The target is a transposase family protein from Clostridium, possibly a single domain of it: MPLDFNFIENLIGLQDIKVRSLNVNNGVVEIYAESKTHSAICPKCNKTTYKVHDHREQSYEHLPIWNKVTIIHLKICRYVCECDLNHPFDETFCFIRKYQPHTIPFEKFVFKLTCKKHYKECG

The starting design is a helical minibinder of 86 residues: NREELIESFLNFLKSLFKRIGVSRKEAREIIRITRSILLSLLEEEEKTLKKKESAHRRIMKIFKKVLPPKDAEITEAAAEMVLSQL

Here is the predicted structure of the unmutated complex.
């Protein structure tokens, strides 16, 4: 029987994500996730493609849960469009930046913590 | 809303109890008690960390009676996620 991870999908605030599994390893929370849409918009022609070229997993530190580090293991597909079959492109997610090891919410959280330490002088 | 978050967490628990074979009667009782604890916390005027930690300990004590160690560890993290948002 599959586990119902809807509470995590809603709680982590990451749009269009399906959580496949949740694990805890040495006190670290690990969330395995992928896109719900299984499609991407071609950057050249703006048409939607469903043709997956390949995929990889990338890991991002997300907001901590109390005192536990939380890691999102995100399946990232490359898609190919009919308009250019020789140039696959990565799907994008609004909550990450390319080449960064942290989710955008994590970055905002760290920024707020820095401001609290310098409460009068944050800005 | 936060009440919807609580019910969503309880649905996770129901799916877990079904997978590991906790009886329907025992699962219903655990869900009832867990809902009561979480709703009581939601009604508090001031949700201090101490109160959230107390609620977490109470529900985990109940869960550990029926969950294998690995499932209990995962559920402990899930409960922390929910409590952090209340």
């Amino acid at each position: 029987m599959p586990l119902d991870f809807n509470f995590i999908e809603n709680l982590i605030g990451l749009q269009d994500i399906k959580v496949r599994s949740l694990n805890v390893n040495n006190g670290v929370v690990e969330i395995y996730a992928e896109s719900k849409t299984h499609s991407a918009i071609c950057p050249k022609c703006n048409k939607t493609t469903y043709k997956v070229h390949d995929h990889r997993e990338q890991s991002y530190e997300h907001l901590p849960i109390w005192n536990k580090v939380t890691i999102i293991h995100l399946k990232i597909c490359r898609y190919v469009c009919e308009c250019d079959l020789n140039h696959p492109f990565d799907e994008t997610f609004c909550f990450i930046r390319k080449y960064q090891p942290h989710t955008i919410p994590f970055e905002k959280f760290v920024f707020k913590l820095t401001c609290k330490k310098h409460y009068k002088e944050c800005g | 809303n936060r009440e919807e978050l609580i019910e969503s967490f309880l649905n996770f628990l129901k799916s877990l109890f079904k997978r590991i074979g906790v009886s329907r009667k025992e699962a219903r009782e655990i869900i009832r008690i867990t809902r009561s604890i979480l709703l009581s916390l939601l009604e508090e005027e001031e949700k201090t960390l101490k109160k959230k930690e107390s609620a977490h300990r109470r529900i985990m004590k109940i869960f550990k009676k029926v969950l294998p160690p690995k499932d209990a560890e995962i559920t402990e993290a899930a409960a922390e996620m929910v409590l952090s948002q209340l």

The site is largely hydrophobic. The target's N-terminal loop, M1 to F5, runs into a short helix bearing F7, I8 and L11. Nearby strands contribute L22, N23 and V24, and another loop presents I65, W66 and K68. The binder lays helix 1 along the N-terminal segment and puts helix 3 against W66, while helix 4 touches the short helix, the strands and the W66 loop. All structures and binding changes here are computed predictions, not measurements.

## Variant 1: K64→R

K64→R, in binder helix 3, leaves the predicted stability of the complex about where it was. Neither lysine nor arginine makes a lasting contact with the target, and the swap keeps a long, positively charged side chain. The starting design remains the best so far.

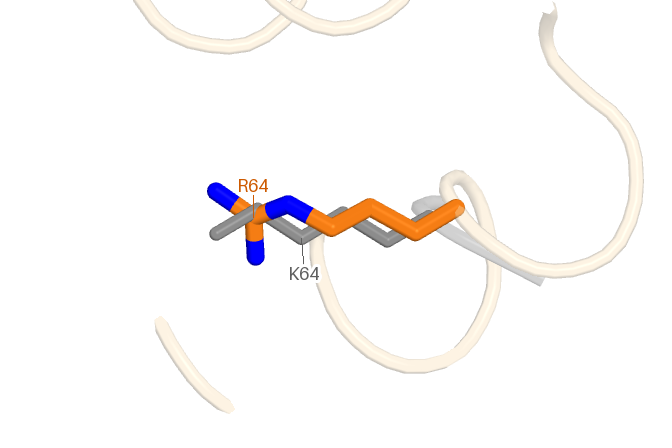
K64→R, with no target residue near enough to draw; in the close-ups the old side chain is gray, the new one orange and target residues blue. Dashes in these pictures mark polar contacts in a single prediction; the discussion ignores those that don't recur across predictions.

## Variant 2: N11→Y

With N11→Y in helix 1, the binder is predicted to hold the target more loosely. The asparagine only grazes the target's D4, and the much larger tyrosine does no more. One turn along, the binder's S15 loses its packing on L3 and its hydrogen bond to the D4 backbone. The ring may unsettle the target's N-terminal loop while offering nothing in return. N11 stays.

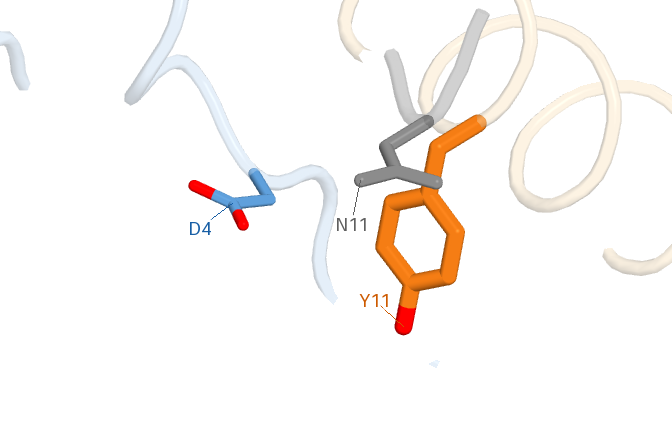
N11→Y beside the target's D4.

## Variant 3: H56→Q

The H56→Q variant performs far worse in the model than the best design so far. From helix 3, the histidine packs against the target's W66, which glutamine hardly reaches. Farther off, the binder's S8 loses its hydrogen bond to the F7 backbone, and its K70 the one to N23. Glutamine is similarly polar but has no ring, so I infer that the flat imidazole face is what suits the tryptophan. H56 is retained.

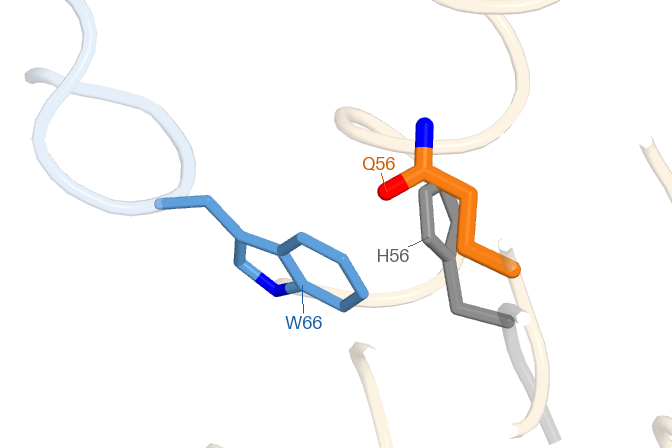
H56→Q next to the target's W66.

## Variant 4: L16→F

Predicted affinity following L16→F is higher. Both side chains pack from helix 1 onto the target's L3, and the broader phenylalanine probably covers that leucine more fully. The gain comes even though the binder gives up hydrogen bonds from S15 to the D4 backbone and from K70 to N23, along with L49's packing on W66. Those contacts appear expendable, which cautions against blaming the earlier setbacks on these hydrogen bonds alone. F16 is carried forward.

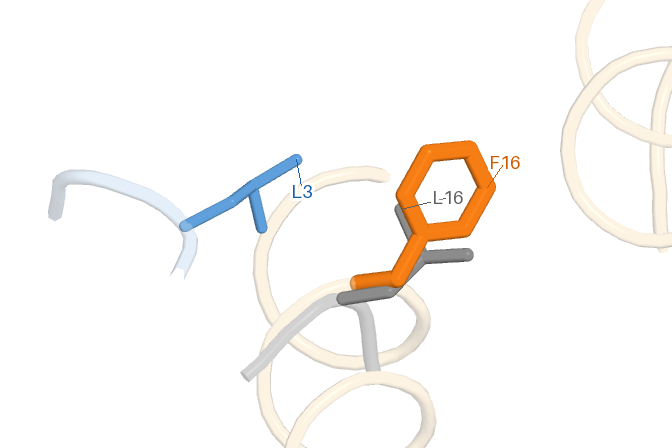
L16→F against the target's L3.

## Variant 5: S84→Q

S84→Q leaves the modelled complex about as stable as the best design so far. The serine, near the end of helix 4, just brushes the target's W66. Glutamine reaches farther, packing on I65 and W66 and hydrogen bonding to the W66 backbone. That looks like progress, but the cost of ordering and desolvating a flexible polar side chain may cancel it. The mutation is not kept.

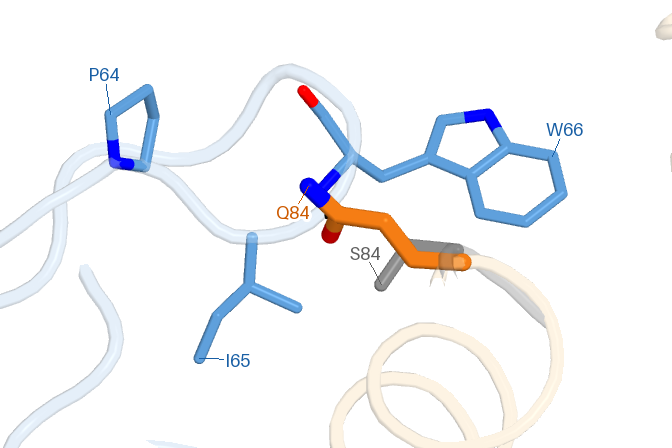
S84→Q beside the target's P64, I65 and W66.

## Variant 6: F12→L

With F12→L, predicted binding is far looser. In the best design so far, this helix 1 phenylalanine packs on the target's L3, F5 and F7, tying the N-terminal loop to the short helix. With leucine, the model finds no reliable placement for the binder, so there are no new contacts to read. A smaller aliphatic side chain presumably cannot span those residues as the ring does. F12 stays.

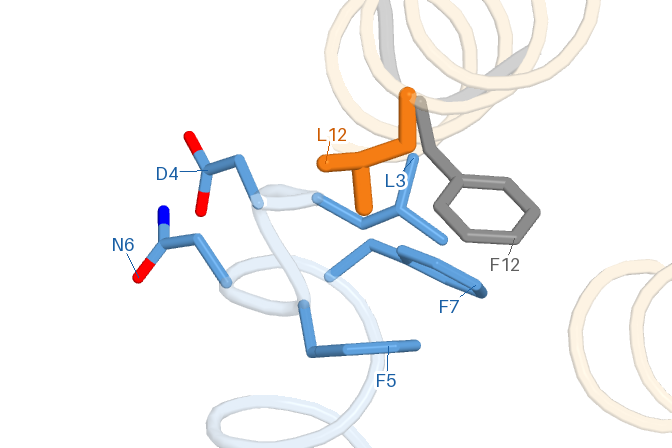
F12→L laid onto the earlier design's pose, with target residues L3 to F7.

## Variant 7: E76→D

Against the target, the E76→D variant is predicted to do worse than the best design so far. Either acid, on helix 4, makes only glancing contact with the target's K68, and the binder's L49 even regains its packing on W66. The contacts do not explain the loss, though aspartate's poorer fit to a helix could contribute. E76 is retained.

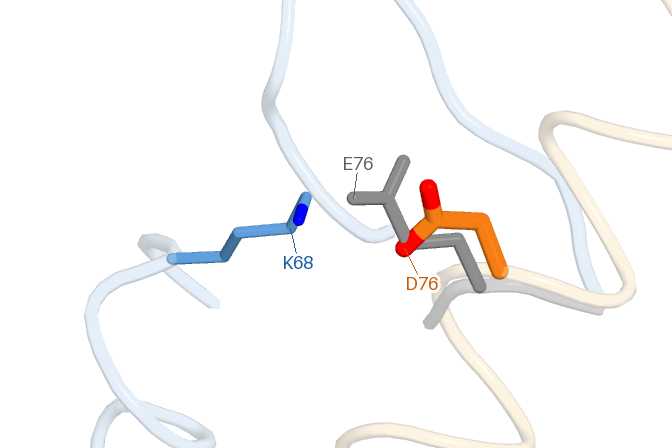
E76→D near the target's K68.

## Variant 8: F9→M

Computed affinity following F9→M is much lower. The phenylalanine in helix 1 packs ring against ring with the target's F7, whereas the methionine variant has no dependable binding mode. Methionine is hydrophobic too, so greasiness alone seems insufficient, and the rigid aromatic shape probably matters. The design keeps F9.

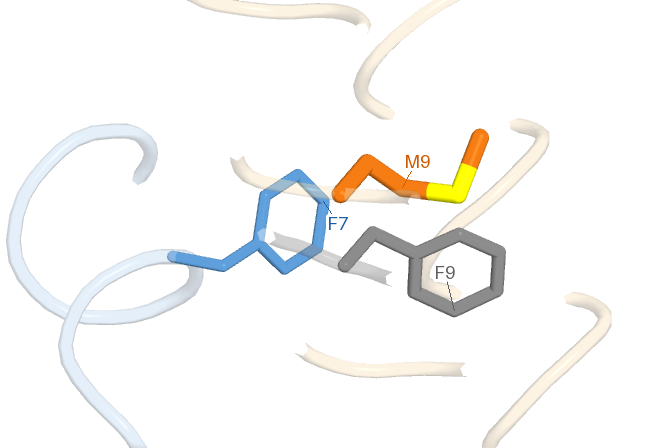
F9→M next to the target's F7.

## Variant 9: I74→F

I74→F strongly destabilizes the predicted complex. The isoleucine in helix 4 packs on L22, in one of the target's strands, and with phenylalanine there the model cannot dock the binder with confidence. My reading is that the space against the strand fits a compact branched side chain, and a ring overfills it. I74 stays.

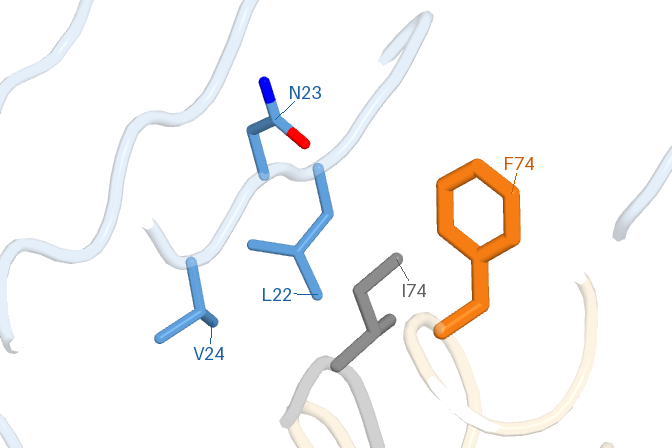
I74→F facing the target's L22, N23 and V24.

## Variant 10: E80→N

With E80→N, the binder is expected to bind much more loosely. The glutamate in helix 4 both packs on the target's W66 and forms a salt bridge with K68. Asparagine, shorter and neutral, keeps the packing but loses the salt bridge. New packing of the binder's A77 on V29 and M81 on I31 does not make up the difference, which points to the charge pair as the important feature. E80 is retained.

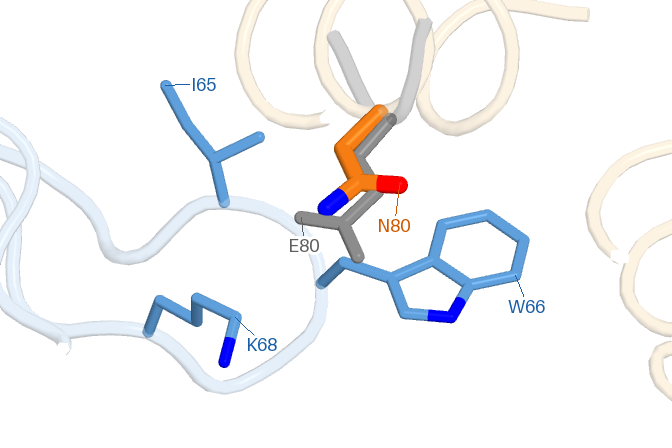
E80→N with the target's I65, W66 and K68.

## Variant 11: R19→Q

The R19→Q variant performs on par with the best design so far in the prediction. Both residues pack from helix 1 on the target's L3, probably through their methylene groups, so the positive charge seems unnecessary. Elsewhere in the binder, S15 recovers its hydrogen bond to the D4 backbone and M81 picks up F7, while F12 slips off L3. With no net gain, R19 stays.

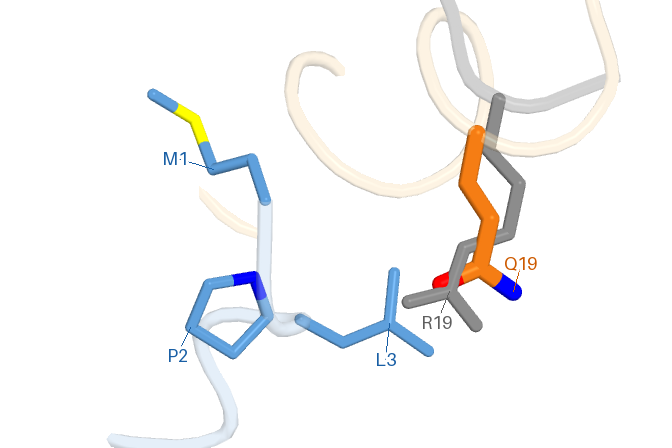
R19→Q beside the target's M1, P2 and L3.

## Variant 12: L42→A

Predicted affinity following L42→A is higher. Position 42 is in helix 2, and neither leucine nor alanine has a persistent contact with the target, so the contacts offer no explanation. The smaller side chain might let the binder's helices settle differently, but that is conjecture. A42 joins F16 in the best design so far.

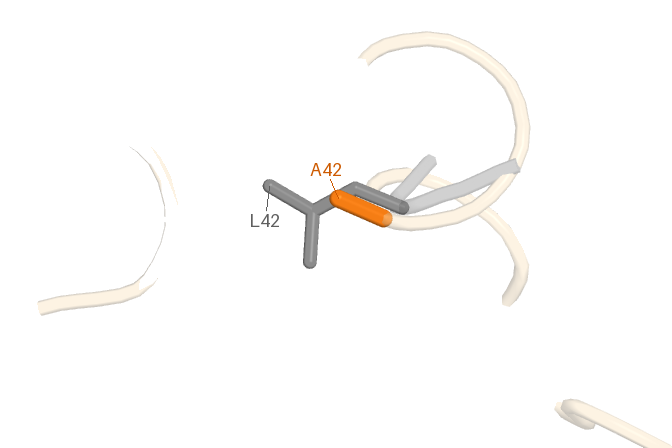
L42→A, with no target residue near enough to draw.

## Variant 13: E80→H

E80→H greatly destabilizes the modelled complex. The glutamate that rests on the target's W66 and pairs with K68 gives way to a mostly neutral ring, and no trustworthy pose emerges. Histidine and asparagine differ in shape, but both lack the negative charge, which strengthens the inference that K68 needs an acidic partner here. E80 stays.

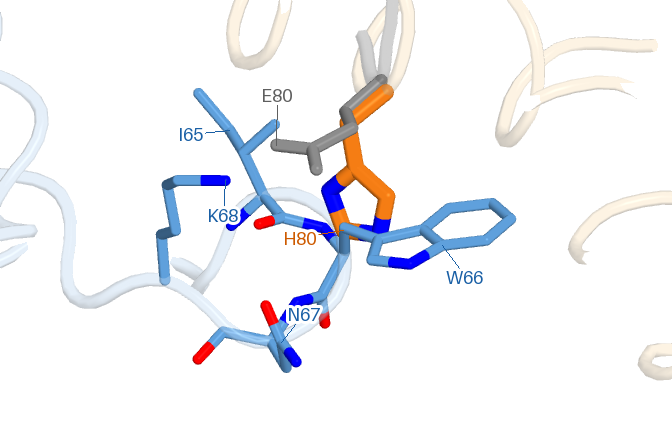
E80→H laid onto the earlier design's pose, with the target's I65, W66, N67 and K68.

## Variant 14: F9→R

With F9→R, the binder is predicted to hold the target far more weakly. The ring that packs on the target's F7 is replaced by a flexible, charged side chain, and the binder's position becomes uncertain. Burying a charge there would be costly, but since neutral methionine also fares badly, the missing ring is the likelier common cause. F9 is retained.

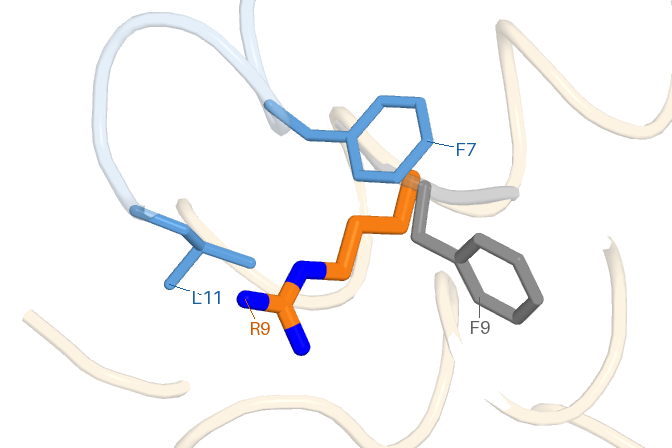
F9→R laid onto the earlier design's pose, with the target's F7 and L11.

## Variant 15: E53→N

The E53→N variant does worse in the model than the best design so far. By this stage the helix 3 glutamate only skims the target's W66, and asparagine does the same, so the contacts leave the result unexplained. As with E76→D, the replacement is shorter and less suited to a helix, which may be relevant. E53 stays.

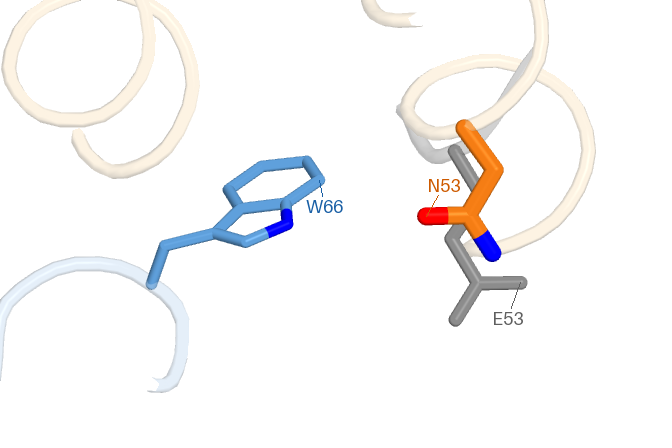
E53→N near the target's W66.

## Variant 16: Q85→H

Computed affinity following Q85→H is higher. At the end of helix 4, the glutamine packs on the target's L11. Histidine keeps that packing and adds a hydrogen bond to the L11 backbone, although the binder's M81 loses touch with L22. The imidazole plausibly suits this spot by offering a flat face to the leucine and a well-oriented donor to the main chain. H85 is carried forward alongside F16 and A42.

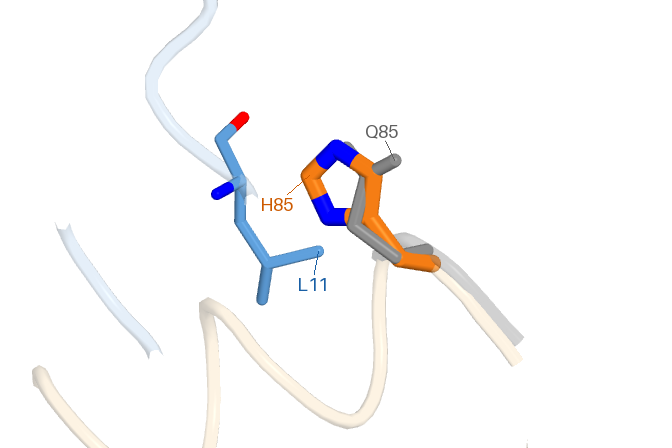
Q85→H against the target's L11.

## Variant 17: F12→I

F12→I sharply destabilizes the predicted complex. The phenylalanine nestles against the target's L3, F5 and F7, while isoleucine, like leucine, leaves the binder without a convincing pose. Since two differently branched aliphatic residues both fall short, the size and flatness of the ring seem to be what this patch needs. F12 is retained.

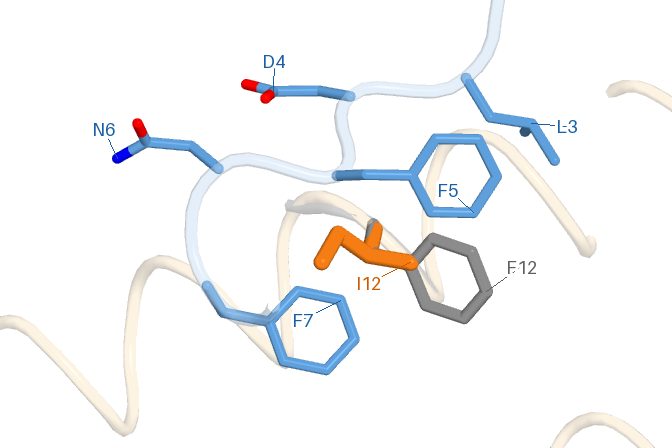
F12→I laid onto the earlier design's pose, with target residues L3 to F7.

## The final design

The best design overall carries L16→F, L42→A and Q85→H. It is predicted to bind far better than the starting design, with a confidently modelled interface.

Its sequence is: NREELIESFLNFLKSFFKRIGVSRKEAREIIRITRSILLSLAEEEEKTLKKKESAHRRIMKIFKKVLPPKDAEITEAAAEMVLSHL

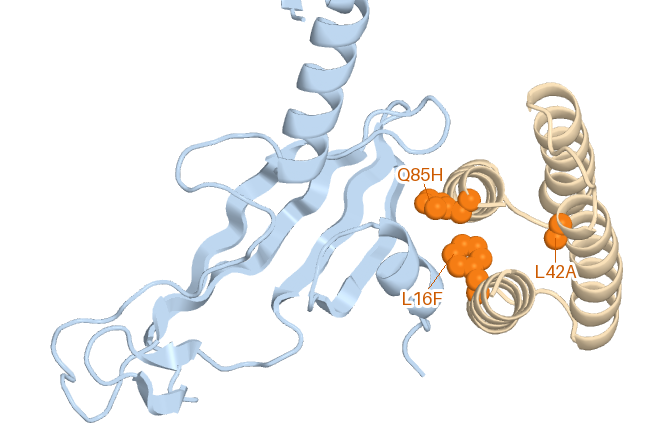
The whole final complex, with the target pale blue, the binder pale orange and the side chains that differ from the start as orange spheres.

## What this target wants

The predictions favor an aromatic face on binder helix 1, with F9 against the target's F7, F12 across L3, F5 and F7, and F16 on L3. At the W66 loop they favor a ring at binder position 56 and an acid at 80 that reaches K68. Helix 4 does best with the compact I74 against L22, and with H85 packing and hydrogen bonding at L11. The binder's L5, M81, V82 and L83 add hydrophobic contacts, but were never varied.

Binder positions 19, 64 and 84 tolerate the polar swaps tried, and alanine is favored over leucine at 42 for no evident reason. The predictions argue against removing the rings at 9, 12 or 56, neutralizing 80, placing a bulky aromatic at 11 or 74, and shortening the glutamates at 53 or 76.